The binder covers a patch of interleukin-19 made of two helical stretches and the loop that joins them, a surface where hydrophobic side chains lie among polar and charged ones.

Target sequence: SVDNHGLRRCLISTDMHHIEESFQEIKRAIQAKDTFPNVTILSTLETLQIIKPLDVCCVTKNLLAFYVDRVFKDHQEPNPKILRKISSIANSFLYMQKTLRQCQEQRQCHCRQEATNATRVIHDNYDQLEVHAAAIKSLGELDVFLAWINKNHEVMSSA

Starting binder sequence: MEELKELADQEDPVFVLLAFHQYVNLAKAKMRAAAGGDEGADEEIDAFFANPENEPIIMKGFYPYLKKLLAQ

Structure prediction before any mutation:
């Protein structure tokens, strides 16, 4: 049967540890490039903190797409060591998208208006900045996104 | 060109894809700067990169960019 939140069966195991480790290696370099410290793209206090458990699957799906479709494609990273770590994170996000698409087809990841509105706010915030600055800022906010995932999802060990 | 293509084939496909997006963005910026900020040029530049007939030309520019990136 289907769990209350649906996400426990869709959720994605050990890649969180790998993603967190990869991000920690580049975090200071990425966040040091942020020239807009008083602005947030993810708007944690007004969007992510108020997301109800029923919407967590949809918000996760939408944020993964936001990073894959916009942030990773828009950023500029001349250091290939950092770019390799970013691509590793992108690979993990693509894998999570694949897993969530399976759950979406089984109707376990419903998108209510609140989740759609939260996603729209994030895209609006992104559009307020020059595209490369927005991308770097969004990359720097990965620690926020990953913490939110960990708080709202069960993380399973790799078997 | 064959050596450069083999270099790309040895890399992770997502890394190559991200590097390609970076190249395209930089190439567009360079073309816009050469046009002196003419707004009409933006549409022509976007159309150039969107046209599949131009893919061989775009890739000829991309492979040297990738080699330079990897040499850092």
């Amino acid at each position: 049967s289907v769990d209350n939140h649906g996400l426990r069966r869709c959720l994605i195991s050990t890649d969180m540890h790998h993603i967190e480790e990869s991000f920690q290696e580049i975090k200071r370099a990425i966040q040091a490039k942020d020239t807009f410290p008083n602005v947030t793209i993810l708007s944690t206090l007004e969007t992510l903190q108020i997301i109800k458990p029923l919407d967590v699957c949809c918000v996760t799906k939408n944020l993964l797409a936001f990073y894959v479709d916009r942030v990773f494609k828009d950023h500029q990273e001349p250091n290939p060591k950092i770019l390799r770590k970013i691509s590793s994170i992108a690979n993990s996000f693509l894998y999570m998208q694949k897993t969530l698409r399976q759950c979406q087809e089984q109707r376990q990841c419903h998108c209510r208006q609140e989740a759609t509105n939260a996603t729209r706010v994030i895209h609006d915030n992104y559009d307020q900045l020059e595209v490369h600055a927005a991308a770097i800022k969004s990359l720097g906010e990965l620690d926020v996104f990953l913490a939110w995932i960990n708080k709202n999802h069960e993380v399973m060990s790799s078997a | 060109m064959e050596e450069l293509k083999e270099l790309a084939d040895q890399e992770d496909p997502v890394f190559v894809l991200l590097a390609f997006h970076q190249y395209v963005n930089l190439a567009k910026a360079k073309m816009r700067a050469a046009a002196g900020g003419d707004e009409g040029a933006d549409e022509e530049i976007d159309a150039f990169f969107a046209n599949p007939e131009n893919e061989p030309i775009i890739m000829k520019g991309f492979y040297p960019y990738l080699k330079k990136l990897l040499a850092q």

The binder is a 72-residue miniprotein. From its second helix, Val14, Phe15 and Leu18 rest on a surface that includes target Phe72, Leu83 and Ser87, while His21, Gln22, Asn25 and Leu26 follow the target from Lys73 to Glu77. Binder loop residues Glu11 and Asp12 engage target Arg84 and Asn91, respectively, and the binder's C-terminal end lies against target Pro80.

All structures and binding changes described here are computational predictions rather than experimental observations. Each round edits the working design, the best so far, which is initially the starting binder.

## Round 1

Together, p.Glu11Asp, p.Ala19Pro and p.Leu69Arg are predicted to impair binding and are dropped. The variant cannot be placed reliably on the target, so any explanation is an inference. Aspartate shortens the reach toward target Arg84, proline may distort the binder's second helix, and arginine brings charge to the fourth helix's nonpolar contact with target Pro80.

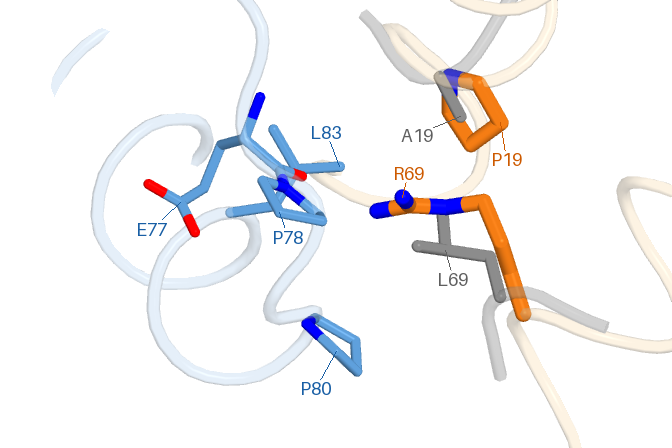
Edits p.Leu69Arg and p.Ala19Pro are overlaid on the earlier pose near target Glu77, Pro78, Pro80 and Leu83, with old side chains gray, new ones orange and target residues blue. Throughout, dashed lines are the polar contacts of just the one model drawn; the text follows the consensus of the predictions, so the two can differ.

## Round 2

Predicted affinity is lower with p.Leu70Tyr alone, so leucine stays. Binder Leu70, in the fourth helix, only grazes target Arg84, which does little to explain the loss. The tyrosine's placement is uncertain, but its larger ring may fit poorly within the binder itself.

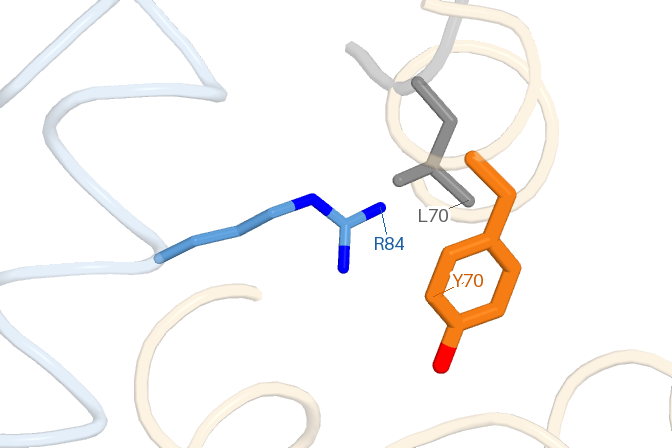
Edit p.Leu70Tyr is shown beside target Arg84.

## Round 3

The combination of p.Phe15Thr, p.His21Gln and p.Gln72Trp lowers predicted affinity and is set aside. In the working design, Phe15 lies across target Leu83, Arg84 and Ser87, His21 meets target Lys73, and the terminal Gln72 touches target Pro80. No dependable complex emerges, though a small threonine probably cannot cover what the phenyl ring does.

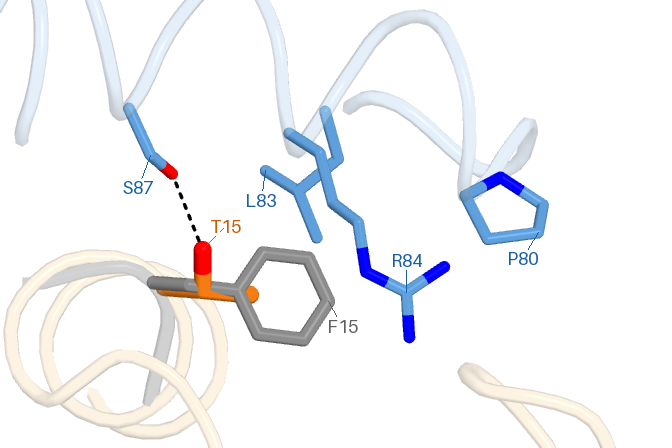
Edit p.Phe15Thr appears with target Pro80, Leu83, Arg84 and Ser87.

## Round 4

Edits p.Phe15Ile, p.Leu18Tyr and p.Leu70Ala are predicted to impair binding, and the working design stands. Binder Leu18 nestles against target Phe72, Ile86 and Ser87, where tyrosine may be too long and polar. The accompanying edits remove an aromatic ring and some hydrophobic bulk; with the new geometry unresolved, any of these changes could matter.

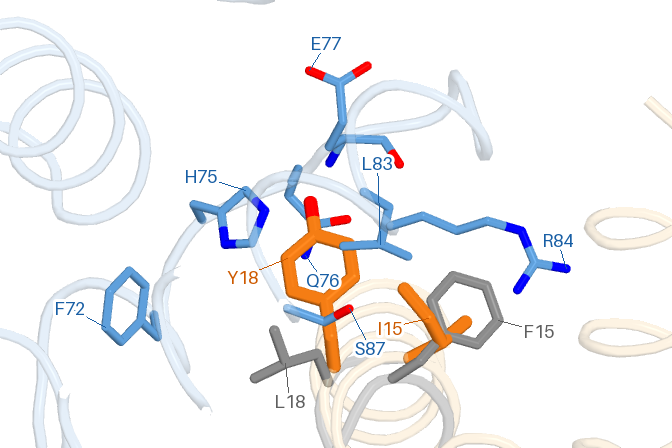
Edits p.Leu18Tyr and p.Phe15Ile are overlaid on the earlier pose near target Phe72, Leu83, Arg84 and Ser87.

## Round 5

With p.Glu11Arg, p.Asp12Tyr, p.Asn25Arg and p.Leu26His, predicted affinity is lower, and none is kept. The original residues supply a salt bridge to target Arg84, hydrogen bonds to target Asn91 and the Lys73 backbone, and contact with target Gln76. The new contacts are uncertain, but reversing the charge at binder position 11 plausibly turns attraction into repulsion.

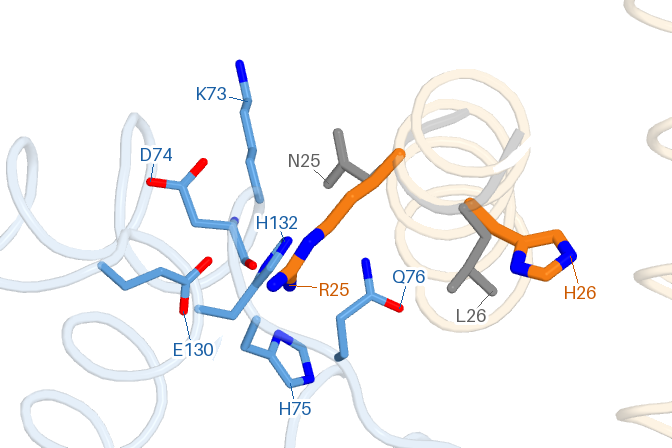
Edits p.Asn25Arg and p.Leu26His are overlaid on the earlier pose near target Lys73, Gln76 and His132.

## Round 6

Combining p.Glu11Asp, p.Phe15Ala and p.Asn25Trp is predicted to impair binding severely. The variant has no trustworthy placement and is discarded. Alanine would leave a gap over target Leu83 and Ser87, while bulky tryptophan is unlikely to reproduce the hydrogen bond from binder Asn25 to the backbone of target Lys73.

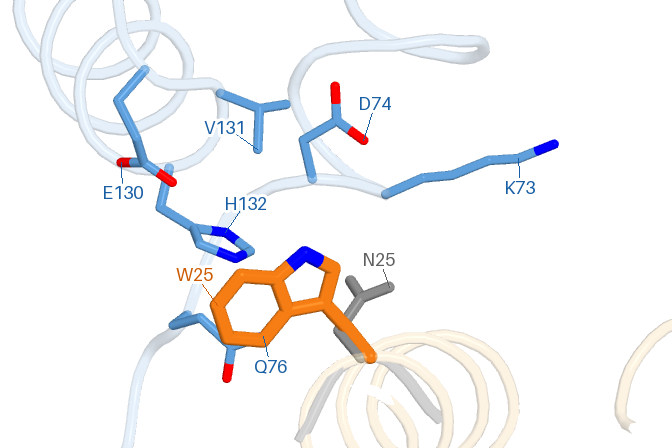
Edit p.Asn25Trp is overlaid on the earlier pose near target Lys73, Asp74 and His132.

## Round 7

Predicted affinity falls with p.Glu11Tyr, p.Val14Gln and p.Phe15Met, so the working design is unchanged. Binder Val14 sits against target Ser87, Asn91 and Leu94, a spot that may suit a compact side chain better than glutamine. Although the new arrangement is unclear, neutral tyrosine cannot preserve the salt bridge to target Arg84.

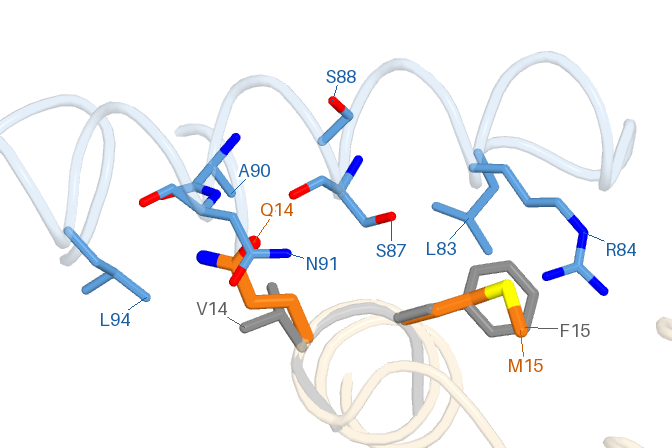
Edits p.Val14Gln and p.Phe15Met are overlaid on the earlier pose near target Leu83, Ser87, Asn91 and Leu94.

## Round 8

Edits p.Asp12Tyr, p.Phe15Leu and p.Gln22Leu give much lower predicted affinity and are rejected. Binder Gln22 lies along target Gln76 and Glu77 and hydrogen-bonds to the latter's backbone, something a leucine side chain cannot do. The model settles on no clear complex, and disturbed contacts with target Asn91 and Leu83 could also contribute.

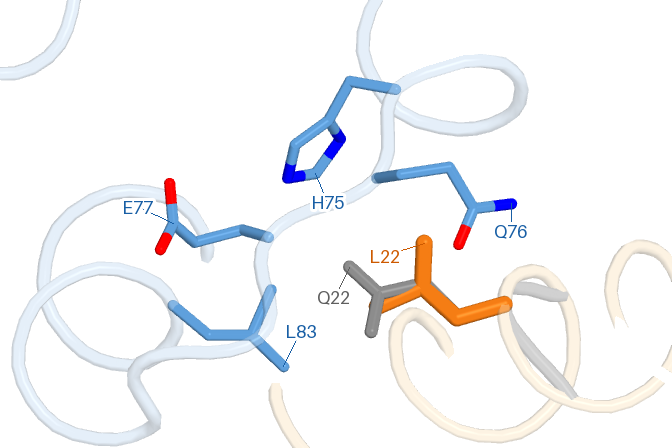
Edit p.Gln22Leu is overlaid on the earlier pose near target His75, Gln76, Glu77 and Leu83.

## Round 9

The set p.Glu11Trp, p.Asp12Asn, p.Val14Lys and p.Leu26Ser is predicted to impair binding greatly and is not retained. It strips the negative charge from the binder loop facing target Arg84 and Asn91, and puts a long, charged side chain where valine meets target Leu94. These are plausible costs, though the variant's own contacts remain undetermined.

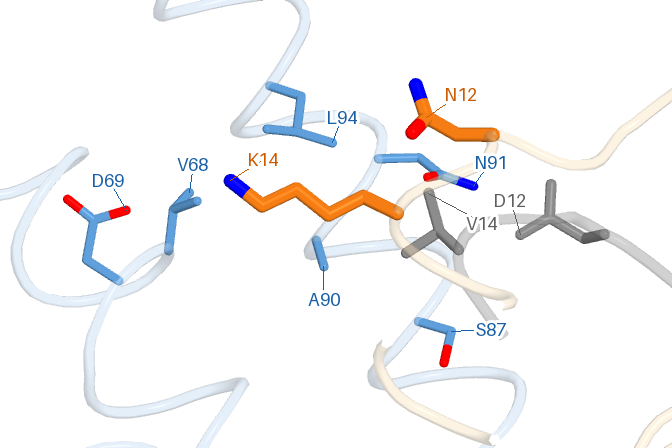
Edits p.Val14Lys and p.Asp12Asn appear with target Ser87, Ala90, Asn91 and Leu94.

## Round 10

Lower predicted affinity follows p.Leu18Trp, p.His21Trp and p.Gln22Ser, which are left behind. The large indole rings may crowd target Phe72 and Lys73, while serine may be too short to reach the backbone of target Glu77. No reliable structure distinguishes these possibilities.

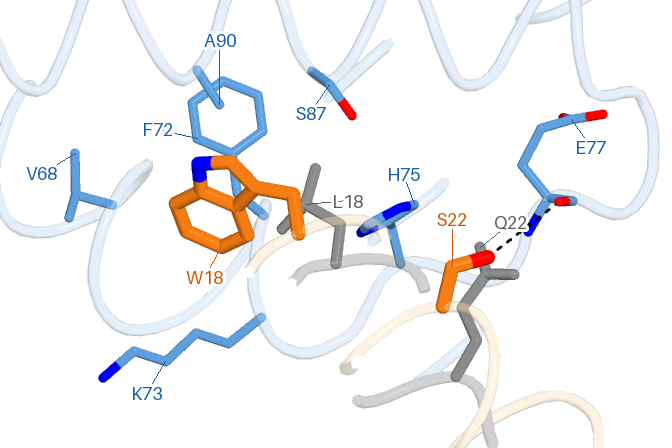
Edits p.Leu18Trp and p.Gln22Ser appear with target Phe72, Lys73, Glu77 and Ser87.

## Round 11

On its own, p.Leu26Glu is predicted to improve binding greatly, and it enters the working design. The old leucine rests against target Gln76, whereas glutamate only brushes it, so direct contacts do not explain the gain. Perhaps a charged, helix-friendly residue suits this edge of the interface by interacting well with water.

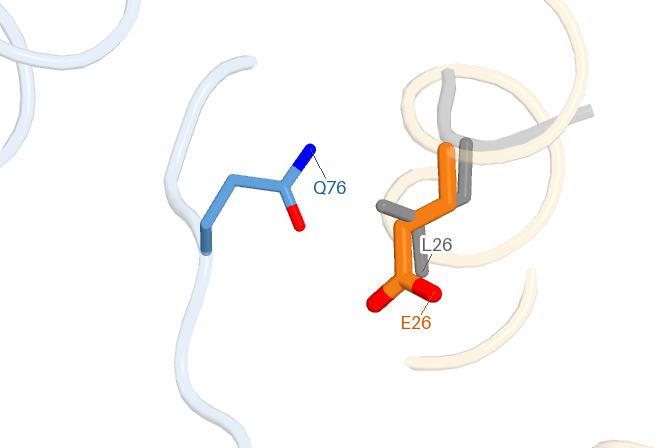
Edit p.Leu26Glu is shown beside target Gln76.

## Round 12

Predicted affinity is far lower after p.Leu18Val, so leucine remains. In the updated working design, Leu18 reaches target Phe72, His75, Leu83, Ile86 and Ser87. The variant cannot be positioned with confidence, but valine is shorter and less favorable in a helix. This isolated edit suggests that the site needs a particular shape as well as hydrophobicity.

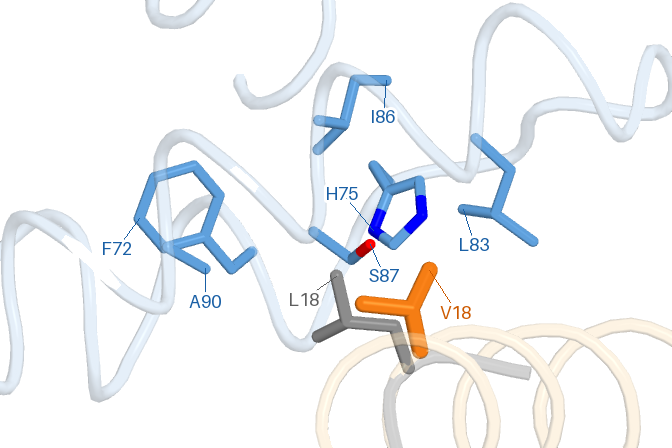
Edit p.Leu18Val is overlaid on the earlier pose near target Phe72, His75, Leu83, Ile86 and Ser87.

## Round 13

Together, p.Asp12Tyr, p.Phe15Met, p.Glu26Leu and p.Gln72Met are predicted to impair binding sharply and are dropped. Restoring binder Leu26 undoes the earlier gain and may account for much of the loss. The other edits alter residues facing target Asn91, Leu83 and Pro80, with consequences that the uncertain complex cannot reveal.

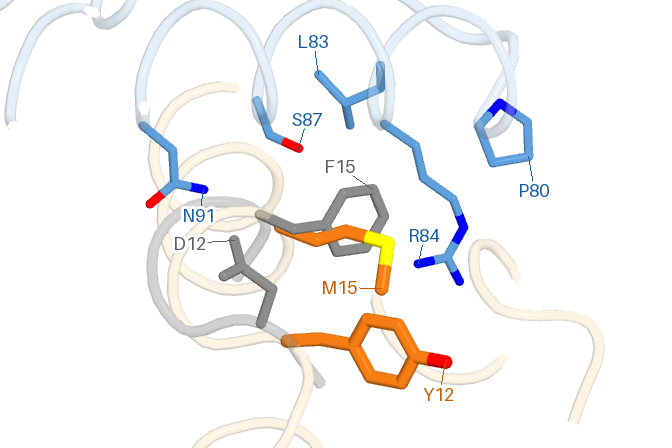
Edits p.Phe15Met and p.Asp12Tyr are overlaid on the earlier pose near target Leu83, Arg84, Ser87 and Asn91.

## Round 14

With p.Asp12Tyr, p.Val14Ile and p.Ala19Leu, predicted affinity is much lower, and the working design stays. Each edit adds bulk: at the hydrogen bond to target Asn91, against target Ser87, and where binder Ala19 skims target Leu83. Crowding is a reasonable guess, although there is no firm binding geometry to support it.

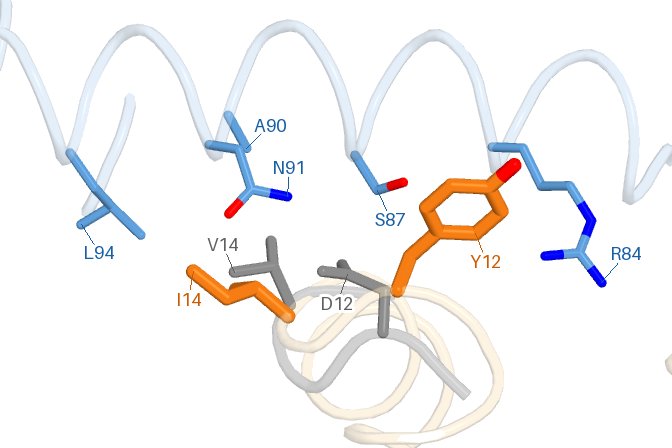
Edits p.Val14Ile and p.Asp12Tyr are overlaid on the earlier pose near target Ser87, Asn91 and Leu94.

## Round 15

Edits p.Gln10Lys, p.Lys67Ala and p.Leu69Phe give higher predicted affinity, and all are carried forward. Where binder Leu69 meets target Pro80, phenylalanine spreads across target Pro78, Asn79, Pro80 and Leu83. Binder Gln22 also gains contact with target Leu83.

Aromatic rings sit well against proline, making Phe69 a plausible contributor. Binder positions 10 and 67, in the first and fourth helices, have no consistent target contact before or after, but their indirect effects cannot be excluded.

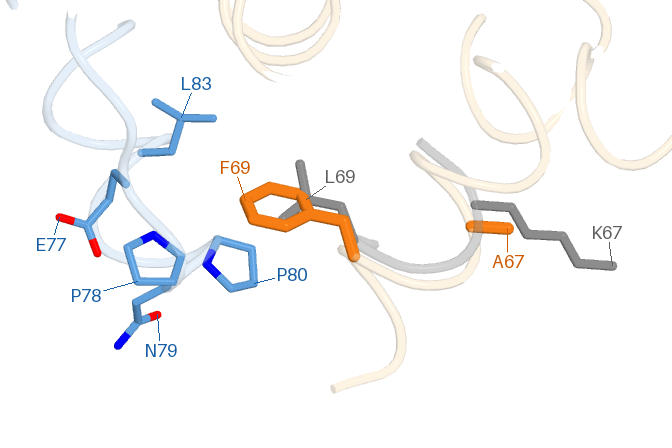
Edits p.Leu69Phe and p.Lys67Ala appear with target Pro78, Asn79, Pro80 and Leu83.

## Round 16

Introducing p.Glu11Ile, p.Asp12Asn, p.Asn25Tyr and p.Leu70Met is predicted to impair binding severely, so none is adopted. Isoleucine cannot form the salt bridge to target Arg84, and tyrosine may forfeit the hydrogen bond to the backbone of target Lys73. The variant's placement is doubtful, but it may lose polar anchors at both ends of the patch.

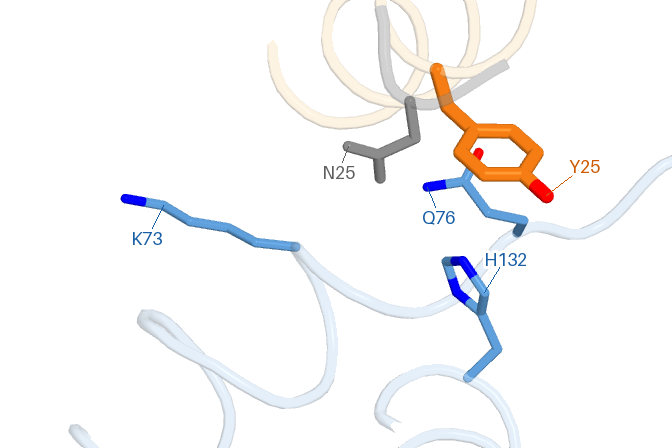
Edit p.Asn25Tyr appears with target Lys73, Gln76 and His132.

## Round 17

The single edit p.Ile57Glu leaves predicted affinity far lower and is discarded. Neither residue at this position in the binder's fourth helix keeps contact with the target, so the interface offers no direct explanation. Isoleucine may help hold the binder's helices together, a role poorly suited to a charged side chain.

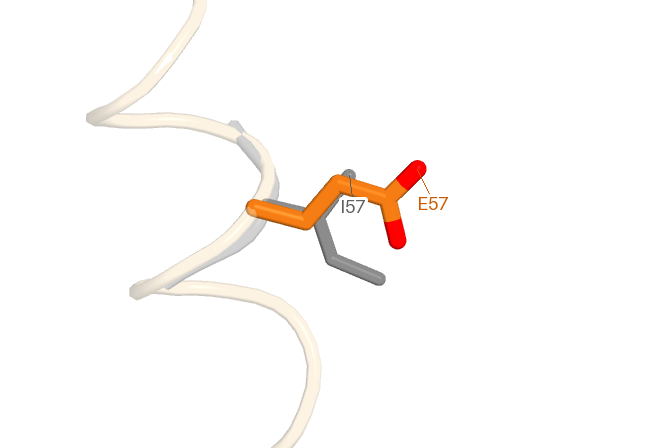
Edit p.Ile57Glu is shown with no target residue close enough to draw.

## Round 18

As a group, p.Met1Asp, p.Ala27Arg, p.Lys68Ala and p.Phe69Tyr are predicted to improve binding, and they join the working design. Binder Tyr69 stays against target Pro78, Pro80 and Leu83 and adds a hydrogen bond to the backbone of target Glu77, presumably through its hydroxyl. Its contact with target Asn79 is lost, as are those of binder Leu18 with target Ile86 and binder Gln22 with target Leu83.

The new bond may outweigh these losses. However, the edits at the binder's N-terminus and at helical positions 27 and 68 could also help, despite making no lasting target contact.

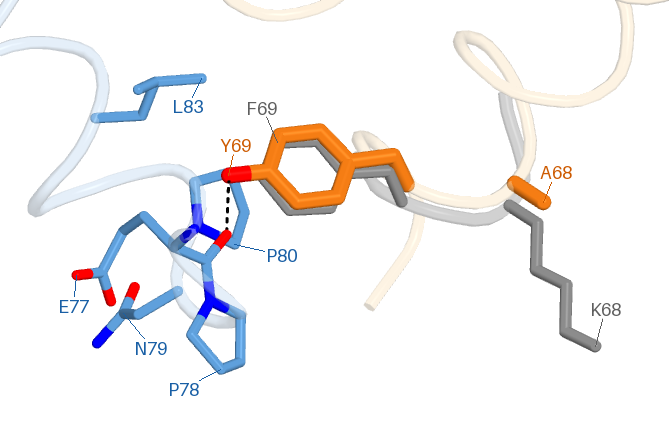
Edits p.Phe69Tyr and p.Lys68Ala appear with target Glu77, Pro78, Pro80 and Leu83.

## Round 19

With p.Glu11Arg, p.Leu18Tyr and p.Tyr69Lys, predicted affinity is much lower, and the edits are rejected. The modelled binder shifts to a different pose, with Tyr18 against target Thr40, Ser43 and Glu46, while Arg11 and Lys69 find no stable partner. Losing the salt bridge and the aromatic contact with the target loop, while enlarging a central side chain, probably makes the original site unfavorable.

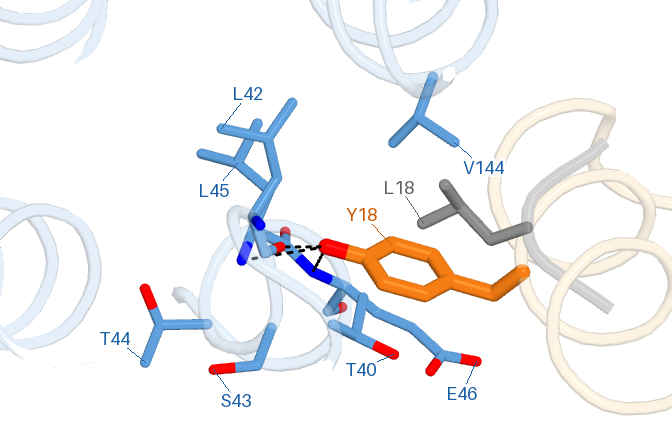
Edit p.Leu18Tyr is shown near target Thr40, Ser43 and Glu46, with the old binder overlaid on the new pose.

## What the predictions favor

The best design overall is the working design from round 18, with far higher predicted affinity than the start. It carries p.Met1Asp, p.Gln10Lys, p.Leu26Glu, p.Ala27Arg, p.Lys67Ala, p.Lys68Ala and p.Leu69Tyr.

Final binder sequence: DEELKELADKEDPVFVLLAFHQYVNERKAKMRAAAGGDEGADEEIDAFFANPENEPIIMKGFYPYLAAYLAQ

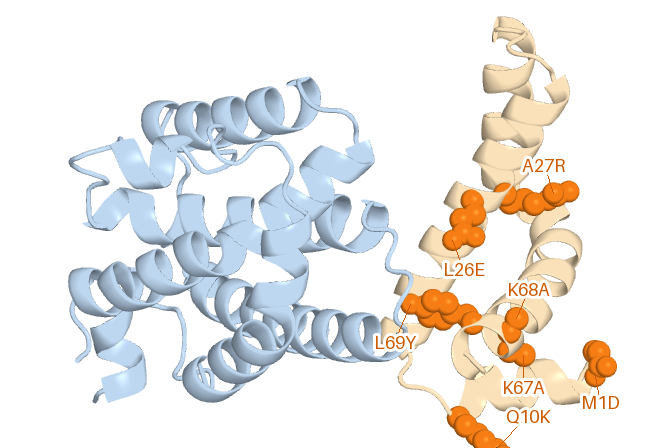
The final complex shows the target in pale blue and the binder in pale orange, with side chains that differ from the start as orange spheres.

The predictions favor a closely fitted hydrophobic center: compact Val14, aromatic Phe15 and Leu18 on the binder, covering the surface around target Phe72, Leu83 and Ser87. Around it, they favor an acid at binder position 11 for target Arg84, and hydrogen-bonding residues at 12, 22 and 25 for target Asn91 and the backbones of target Glu77 and Lys73. Of these positions, only 18 is tested alone, so the other preferences are more tentative.

At the edges, glutamate is strongly preferred to leucine at binder position 26. An aromatic ring at 69 appears to suit the target's proline-containing loop, especially tyrosine, which can also reach the backbone. The predictions argue against shrinking or overfilling the hydrophobic center, replacing polar anchors with bulky groups, placing positive charge at binder positions 11 or 69, and putting an acid in place of binder Ile57, even though it lies away from the interface.